# Fitting a Nanobody to a YbjN Domain-Containing Protein

The site considered here, on a YbjN domain-containing protein, posed a problem of mixed chemistry. Nonpolar side chains lay among glutamines, charged groups and exposed backbone, so a nanobody had to cover a greasy surface without stranding its polar neighbors. All structures and binding effects described here were computed, not measured.

Target sequence: MSTRPRRRALDRGRADRDAPVQRTAPLSRSRVQTYLVSRGYAIGMDDDGDLTGTWDGDRFWFVLTGDEDEVLQVRGRWHRTLPSARRSATLLAVNDWNRERIWPKVYLREEDDRLALYTEVSVDLEHGVTDDQLAQLVACGLGTGVQFFAALAGLVPEEDSAGGGHPEQHRP

Starting nanobody (VHH) sequence: QLQLVESGGGLVQAGGSLRLSCTASGSPLVAGWFRQGPGKEREFVAVIIVPLGITYYVDSVKGRFTISRDNAKNTLYLQMNSLKSEDTAVYYCAATSPEDLPAQYWGKGTRVTVSS

Backbone model:
Amino acid sequence: MSTRPRRRALDRGRADRDAPVQRTAPLSRSRVQTYLVSRGYAIGMDDDGDLTGTWDGDRFWFVLTGDEDEVLQVRGRWHRTLPSARRSATLLAVNDWNRERIWPKVYLREEDDRLALYTEVSVDLEHGVTDDQLAQLVACGLGTGVQFFAALAGLVPEEDSAGGGHPEQHRP
Amino acid sequence: QLQLVESGGGLVQAGGSLRLSCTASGSPLVAGWFRQGPGKEREFVAVIIVPLGITYYVDSVKGRFTISRDNAKNTLYLQMNSLKSEDTAVYYCAATSPEDLPAQYWGKGTRVTVSS
């Protein structure tokens, strides 16, 4: 399943008089899964039990956290990595991004002597959420992450060789 | 396309108050305020998740600024109290539409000058 126009996620709000009454309910993994499946996305479960999938080659997780699983976190990881020598420049760019954007939050992690880039949208839903609100939040966390990685791919030079998976191939 | 129009800026003395408004052409999913002071980069001020009313603020304005919304009018507010000269900036409204994810739209800005 890949990113597509946001038409389906944005069709809510019409014909309220004919729709079932929507009530807030606690966040749950099954509700997130139901939404993702309703979009036709191929969704699996990782070793930690988190829902996960791949969009445009980039991995996303739909994590429930907090003491009562009340925090929704949509996390993405870019399929490319950067050389560790770029850590300081990358941190400055990430800080500039986070300063000017509502969502997503972007951060880096060192993984196997390389830098991995992540996106995150997190919302504390301790007071519950309607199905329409949940769909909007999940769609936003996913959509902002996918768009960020698409933009990033256009700005980060490919390495000398054509391959995308070899660490040295991600250098400018 | 989401269009955003700010208003309410002006000249105010330190310790004073001002309320900024941002009217949107549609219903944003998440929206907020950024500001750019003289010679500085634009910085985050406050954000609201519009359907839920959940808010977040930069530390330097906590307790002094309040973001809110009026969904019937598609309008966001930033109530600014106990203003300081450091709050002098052009304030920009920013928002993301659920129909046009992940695009973030900006208003033209409204100038706030806090005189000492």
């Amino acid at each position: 399943m890949s990113t597509r126009p946001r038409r389906r996620a944005l069709d809510r709000g019409r014909a309220d008089r004919d729709a079932p009454v929507q009530r807030t309910a606690p966040l749950s993994r099954s509700r997130v899964q139901t939404y993702l499946v309703s979009r036709g996305y191929a969704i699996g479960m990782d070793d930690d039990g988190d829902l996960t999938g791949t969009w445009d080659g980039d991995r996303f997780w739909f994590v429930l956290t907090g003491d009562e699983d009340e925090v929704l976190q949509v996390r993405g990881r870019w399929h490319r990595t950067l050389p560790s020598a770029r850590r300081s420049a990358t941190l400055l760019a990430v800080n500039d991004w986070n300063r000017e954007r509502i969502w997503p939050k972007v951060y880096l992690r060192e993984e196997d002597d390389r830098l991995a880039l992540y996106t995150e949208v997190s919302v504390d839903l301790e007071h519950g959420v309607t199905d329409d609100q949940l769909a909007q939040l999940v769609a936003c966390g996913l959509g902002t992450g996918v768009q960020f990685f698409a933009a990033l791919a256009g700005l980060v030079p490919e390495e000398d060789s054509a391959g995308g998976g070899h660490p040295e191939q991600h250098r400018p | 396309q989401l269009q955003l129009v700010e208003s309410g800026g002006g000249l105010v003395q330190a310790g004073g108050s001002l309320r900024l408004s941002c009217t949107a052409s549609g219903s944003p999913l998440v929206a907020g305020w950024f500001r750019q002071g003289p010679g500085k980069e634009r910085e985050f001020v406050a954000v609201i998740i519009v359907p839920l009313g959940i808010t977040y603020y930069v530390d330097s304005v906590k307790g002094r600024f309040t973001i809110s919304r009026d969904n019937a009018k598609n309008t966001l507010y930033l109530q600014m109290n106990s203003l300081k000269s450091e709050d002098t900036a052009v304030y920009y409204c920013a928002a993301t539409s659920p129909e046009d994810l992940p695009a973030q739209y900006w208003g033209k800005g409204t100038r706030v000058t806090v005189s000492s």

Residues are numbered sequentially along each chain, not by an antibody convention. In the starting model, binder Val30, Phe34, Val47 and Ile49 gathered around the target loop bearing Ile102 and Trp103, while binder Gln104 hydrogen-bonded to the target backbone. Binder Leu29, Pro51, Leu52, Leu101 and Pro102 lay along the target's helical stretch from Gln133 to Gln147. Each variant carried one substitution in the working design, meaning the best design so far.

## 1. I49L

With I49L installed, the nanobody was predicted to be a far inferior binder. Ile49 had rested against target Trp103 and Val123, whereas the leucine variant could not be placed reliably. Because the two side chains are isomers, the position of the branch may have mattered more than size. Ile49 stayed.

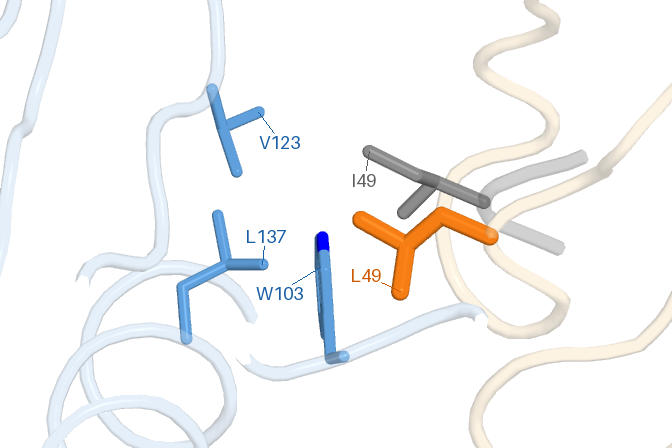
The I49L site near target Trp103, Val123 and Leu137, with the old side chain in gray, the new one in orange and target residues in blue. The close-ups each come from a single predicted structure, whose polar contacts are dashed; only those that persist from model to model count as bonds in the text.

## 2. E99V

The E99V substitution seemed to do little to predicted binding and was not kept. Neither glutamate nor valine made a lasting contact with the target, which probably explains why removing the charge mattered so little.

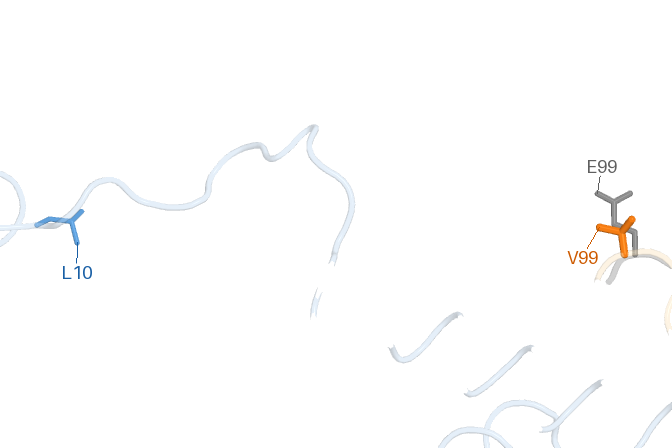
The E99V site, shown with target Leu10.

## 3. L52F

The L52F variant was expected to bind about as tightly as the working design. Phenylalanine preserved leucine's contact with target Gln133 and also reached Leu137. Elsewhere, gains such as binder Arg42 against target Glu100 came with losses such as binder Leu29 against target Gln136. These changes may have offset one another, and Leu52 was retained.

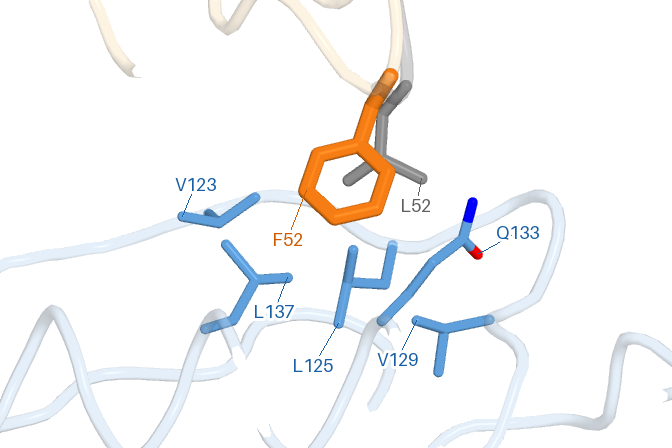
The L52F site among target Val123, Leu125, Val129, Gln133 and Leu137.

## 4. I54R

The I54R variant was predicted to associate with the target more readily, and it became the working design. Ile54 had only grazed target Val123 and Asp124, but arginine lay against Asp124 and formed a salt bridge with it. A long, positive side chain evidently suited this acidic spot on the strand, even though binder Leu52 lost its contact with target Gln133.

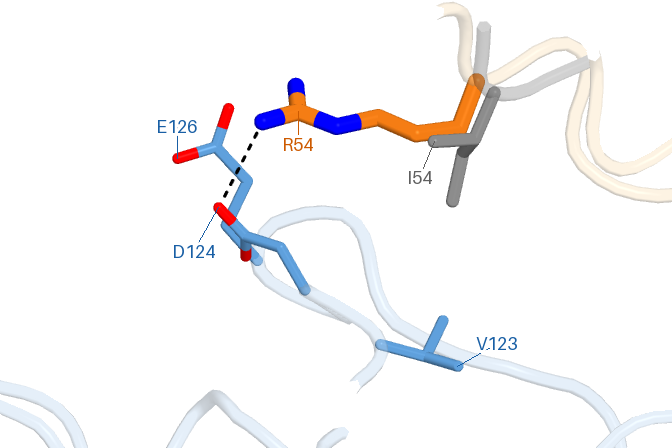
The I54R site beside target Val123, Asp124 and Glu126.

## 5. A31Y

Installing A31Y gave a far inferior binder in the prediction, so alanine remained. Its methyl group had just brushed target Ile102, and with tyrosine no dependable binding arrangement emerged. There may have been no room for an aromatic ring.

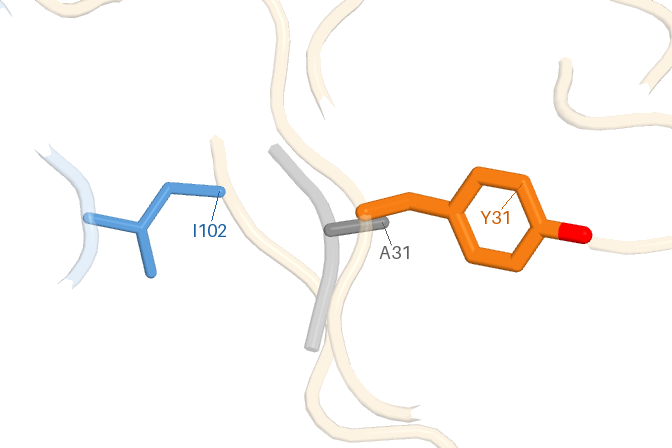
The A31Y site next to target Ile102.

## 6. Q104H

The Q104H substitution appeared to hurt predicted binding severely and was discarded. Gln104 had hydrogen-bonded to the backbone of target Glu100 and Ile102 while lying against Arg101 and Ile102. The histidine variant had no well-defined placement. Although histidine can form hydrogen bonds, its ring probably could not reproduce the reach and geometry of the glutamine amide.

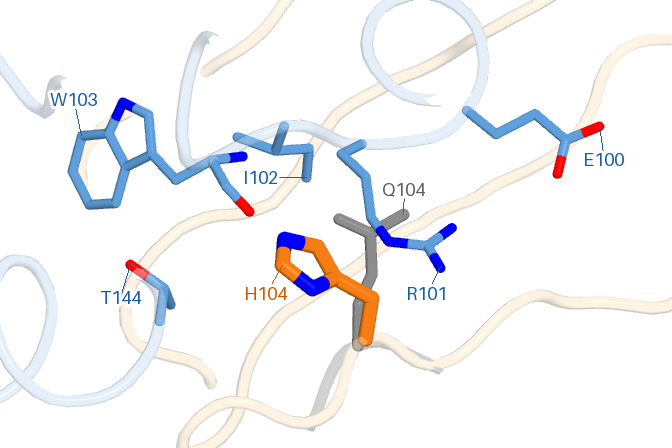
Q104H laid onto the earlier design's pose, with target Glu100, Arg101, Ile102, Trp103 and Thr144.

## 7. Q104R

The Q104R variant was expected to bind far more weakly than the working design and was set aside. The backbone hydrogen bonds of Gln104 gave way to a complex too uncertain to interpret. An amide both donates and accepts hydrogen bonds, whereas the longer arginine side chain only donates, a plausible mismatch with this backbone.

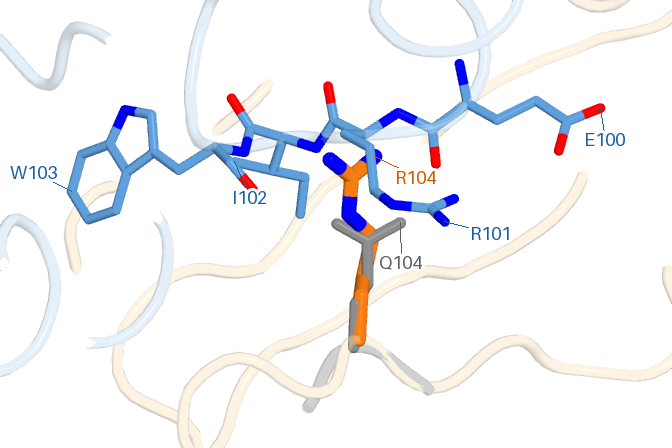
Q104R overlaid on the earlier design's pose, near target Glu100, Arg101, Ile102 and Trp103.

## 8. G32F

The G32F variant was modelled as associating much less readily, and glycine was kept. Gly32 had made only glancing contact with target Ile102, and the variant found no convincing position on the target. A ring here may have crowded the target loop or disturbed the nanobody's own packing.

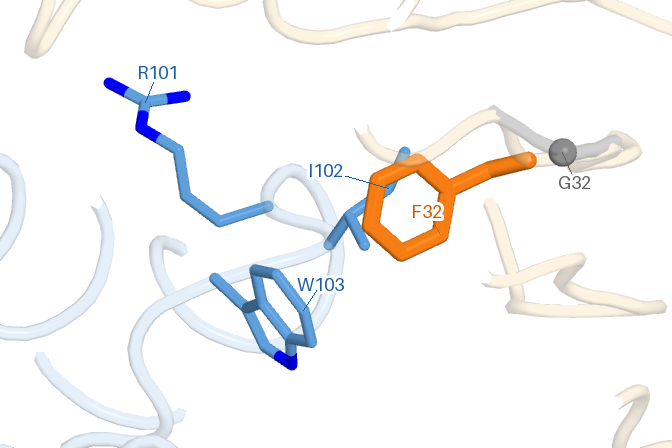
G32F laid onto the earlier design's pose, with target Arg101, Ile102 and Trp103.

## 9. P51F

With P51F installed, the nanobody was predicted to be a superior binder. Proline had touched only target Gln133, while phenylalanine kept that contact and extended to Val129 and Leu137. The gain plausibly came from covering these nonpolar side chains where a target loop met the helix. Phe51 joined Arg54 in the working design.

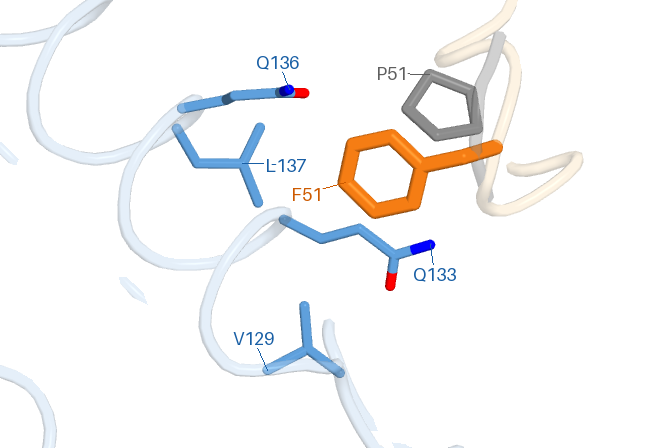
The P51F site among target Val129, Gln133, Gln136 and Leu137.

## 10. Q104R with Phe51 present

Tried in the updated working design, Q104R again seemed to hurt predicted binding greatly and was rejected. Glutamine had still engaged the backbone of target Glu100 and Ile102, and the arginine variant again lacked a reliable placement. The added packing at binder position 51 apparently could not compensate.

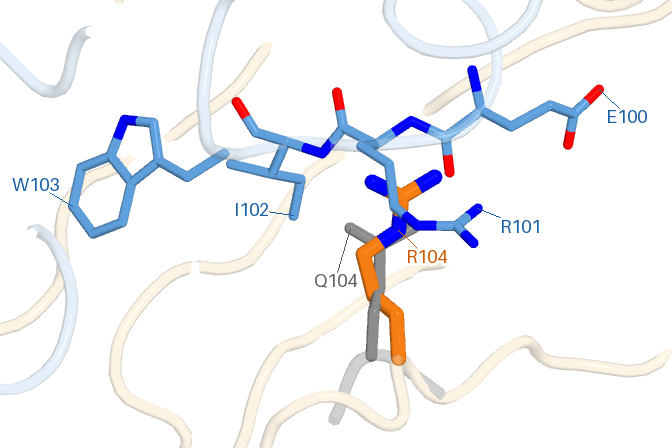
Q104R superimposed on the earlier design's pose, beside target Glu100, Arg101, Ile102 and Trp103.

## 11. L29Q

The L29Q variant was expected to bind more weakly, so Leu29 stayed. Leucine had pressed against target Gln136 and Cys140, but glutamine scarcely reached Gln136. The nanobody also shifted: its Phe51 exchanged target Val129 and Gln133 for Trp103 and Gln136, and its Ile49 left target Val123. A nonpolar side chain at position 29 probably helped seat the binder on the helix.

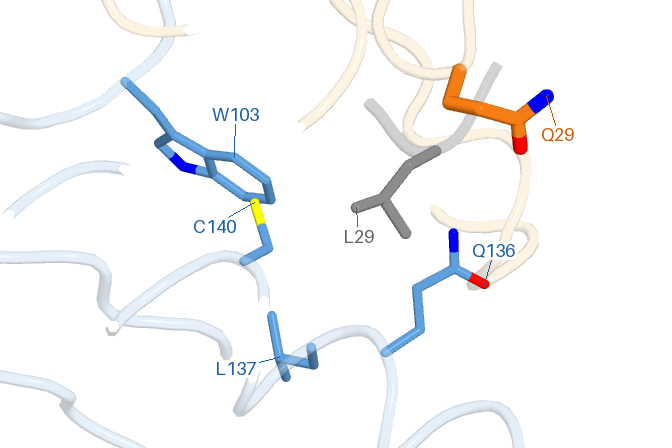
The L29Q site near target Trp103, Gln136, Leu137 and Cys140.

## 12. Q104L

The Q104L variant was computed to associate far less readily and was dropped. Leucine had no polar group to replace glutamine's hydrogen bonds to the target backbone, and no trustworthy complex resulted. Together with histidine and arginine, it suggested that the site depended on the amide itself.

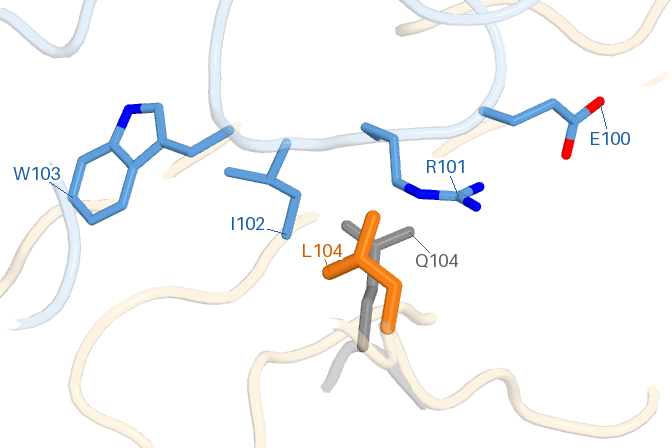
Q104L laid onto the earlier design's pose, with target Glu100, Arg101, Ile102 and Trp103.

## 13. G32W

With G32W in place, the nanobody was predicted to be a far inferior binder, and Gly32 remained. As with phenylalanine, the light touch on target Ile102 was replaced by an uncertain placement. Sparse contact at a glycine need not mean that there is space to fill.

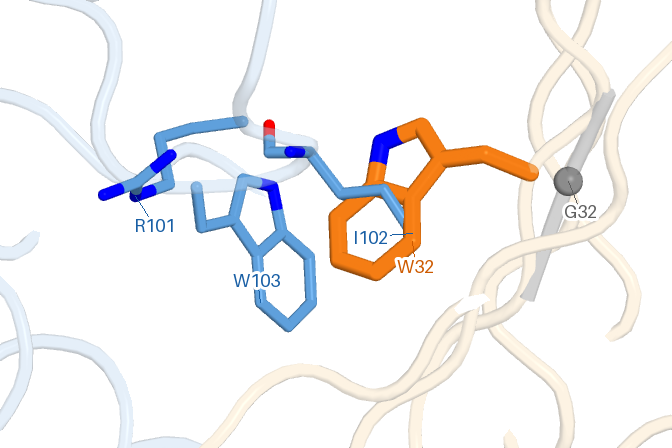
G32W overlaid on the earlier design's pose, near target Arg101, Ile102 and Trp103.

## 14. I49L with Phe51 and Arg54 present

The I49L substitution once more appeared to hurt predicted binding badly and was not adopted. This time leucine held the same partners as isoleucine, target Trp103 and Val123, although binder Phe51 lost target Val129. Altered branching may have disturbed the neighboring ring, but the contacts did not explain so large a penalty.

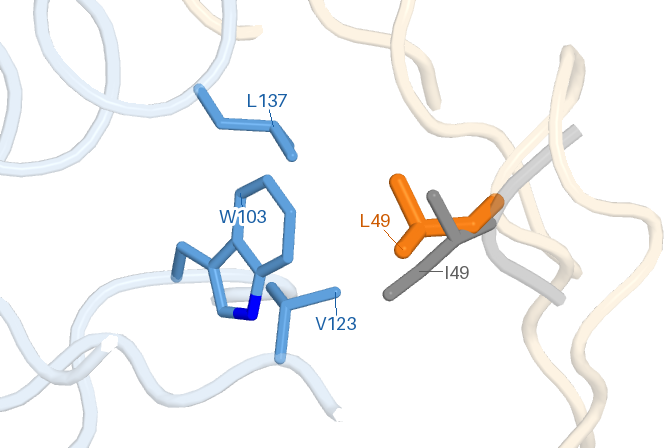
The I49L site with target Trp103, Val123 and Leu137.

## 15. P98A

The P98A variant was expected to bind about as tightly as the working design. Alanine lay against target Gln136 just as proline had, suggesting that this contact did not require the ring. With no clear gain, Pro98 was retained.

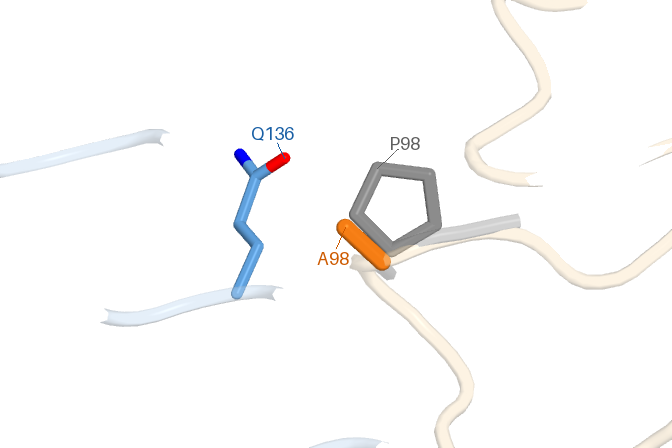
The P98A site beside target Gln136.

## 16. T96I

The T96I variant was predicted to associate far more readily, and it became the working design. Threonine had made no persistent target contact, whereas isoleucine nestled against target Trp103 and Cys140. Isoleucine keeps threonine's β-branching but replaces the hydroxyl with an ethyl group, which probably filled a nonpolar gap between the target's loop and helix. The gain came despite the loss of a salt bridge between binder Glu41 and target Arg99.

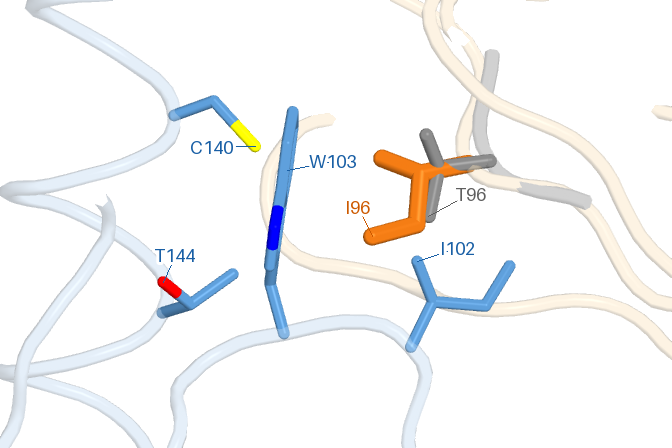
The T96I site among target Ile102, Trp103, Cys140 and Thr144.

## 17. F51Y

With F51Y installed, the nanobody was predicted to be an inferior binder, and Phe51 was kept. Tyrosine held on to target Gln133 but lost Val129 and Leu137. Binder Leu101 also left target Ala139 and Cys140, although new contacts formed elsewhere, including binder Leu29 with target Leu137. The added hydroxyl was probably costly to bury in the nonpolar patch that phenylalanine had covered.

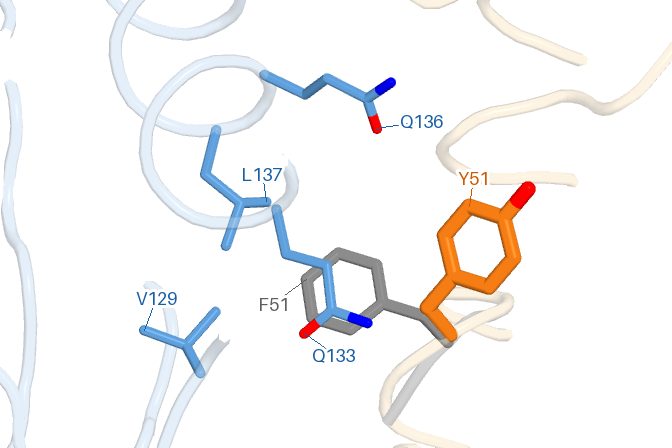
The F51Y site near target Val129, Gln133, Gln136 and Leu137.

## The final design

The best design overall combined P51F, I54R and T96I. It was predicted to bind far better than the starting nanobody, and its interface was modelled with confidence.

Final nanobody sequence: QLQLVESGGGLVQAGGSLRLSCTASGSPLVAGWFRQGPGKEREFVAVIIVFLGRTYYVDSVKGRFTISRDNAKNTLYLQMNSLKSEDTAVYYCAAISPEDLPAQYWGKGTRVTVSS

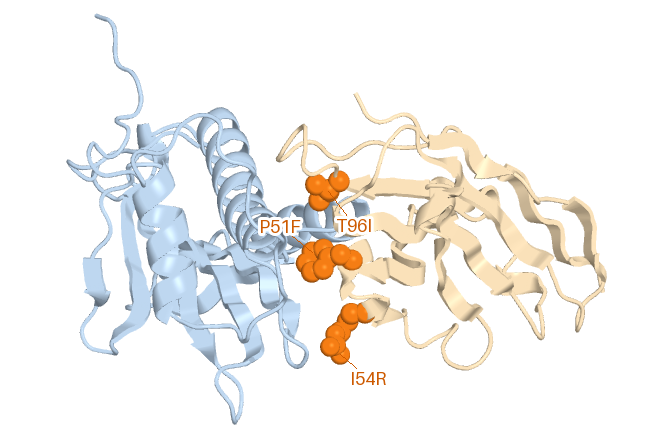
The whole final complex, with the target in pale blue, the binder in pale orange and the side chains introduced by P51F, I54R and T96I as orange spheres.

## What this target wants from a binder

The predictions favored a closely fitted nonpolar center. Binder Val30, Phe34, Val47 and Ile49 covered the target's Ile102 and Trp103 loop, while binder Leu29 and Ile96 linked target Trp103 to Cys140 on the helix. Phenylalanine at binder position 51 extended this surface to target Val129 and Leu137, and binder Leu101 and Pro102 continued along the helix. Binder positions 30, 34, 47, 101 and 102 were never varied, so their roles rested on modelled contacts alone.

Around that center, the predictions favored polar side chains with specific partners: glutamine at binder position 104 for the backbone of target Glu100 and Ile102, and arginine at binder position 54 for target Asp124. Binder Arg42, also untested, formed a salt bridge with target Glu100 in the final model. Binder positions 52, 98 and 99 each tolerated the one substitution tried, without clear benefit.

The predictions disfavored aromatic bulk at binder positions 31 and 32, added polarity at 29 and 51, leucine in place of Ile49, and every replacement tried for Gln104. They favored adding nonpolar bulk where it could reach nonpolar target surface, as at 51 and 96, while preserving the small residues and the amide beside the target loop.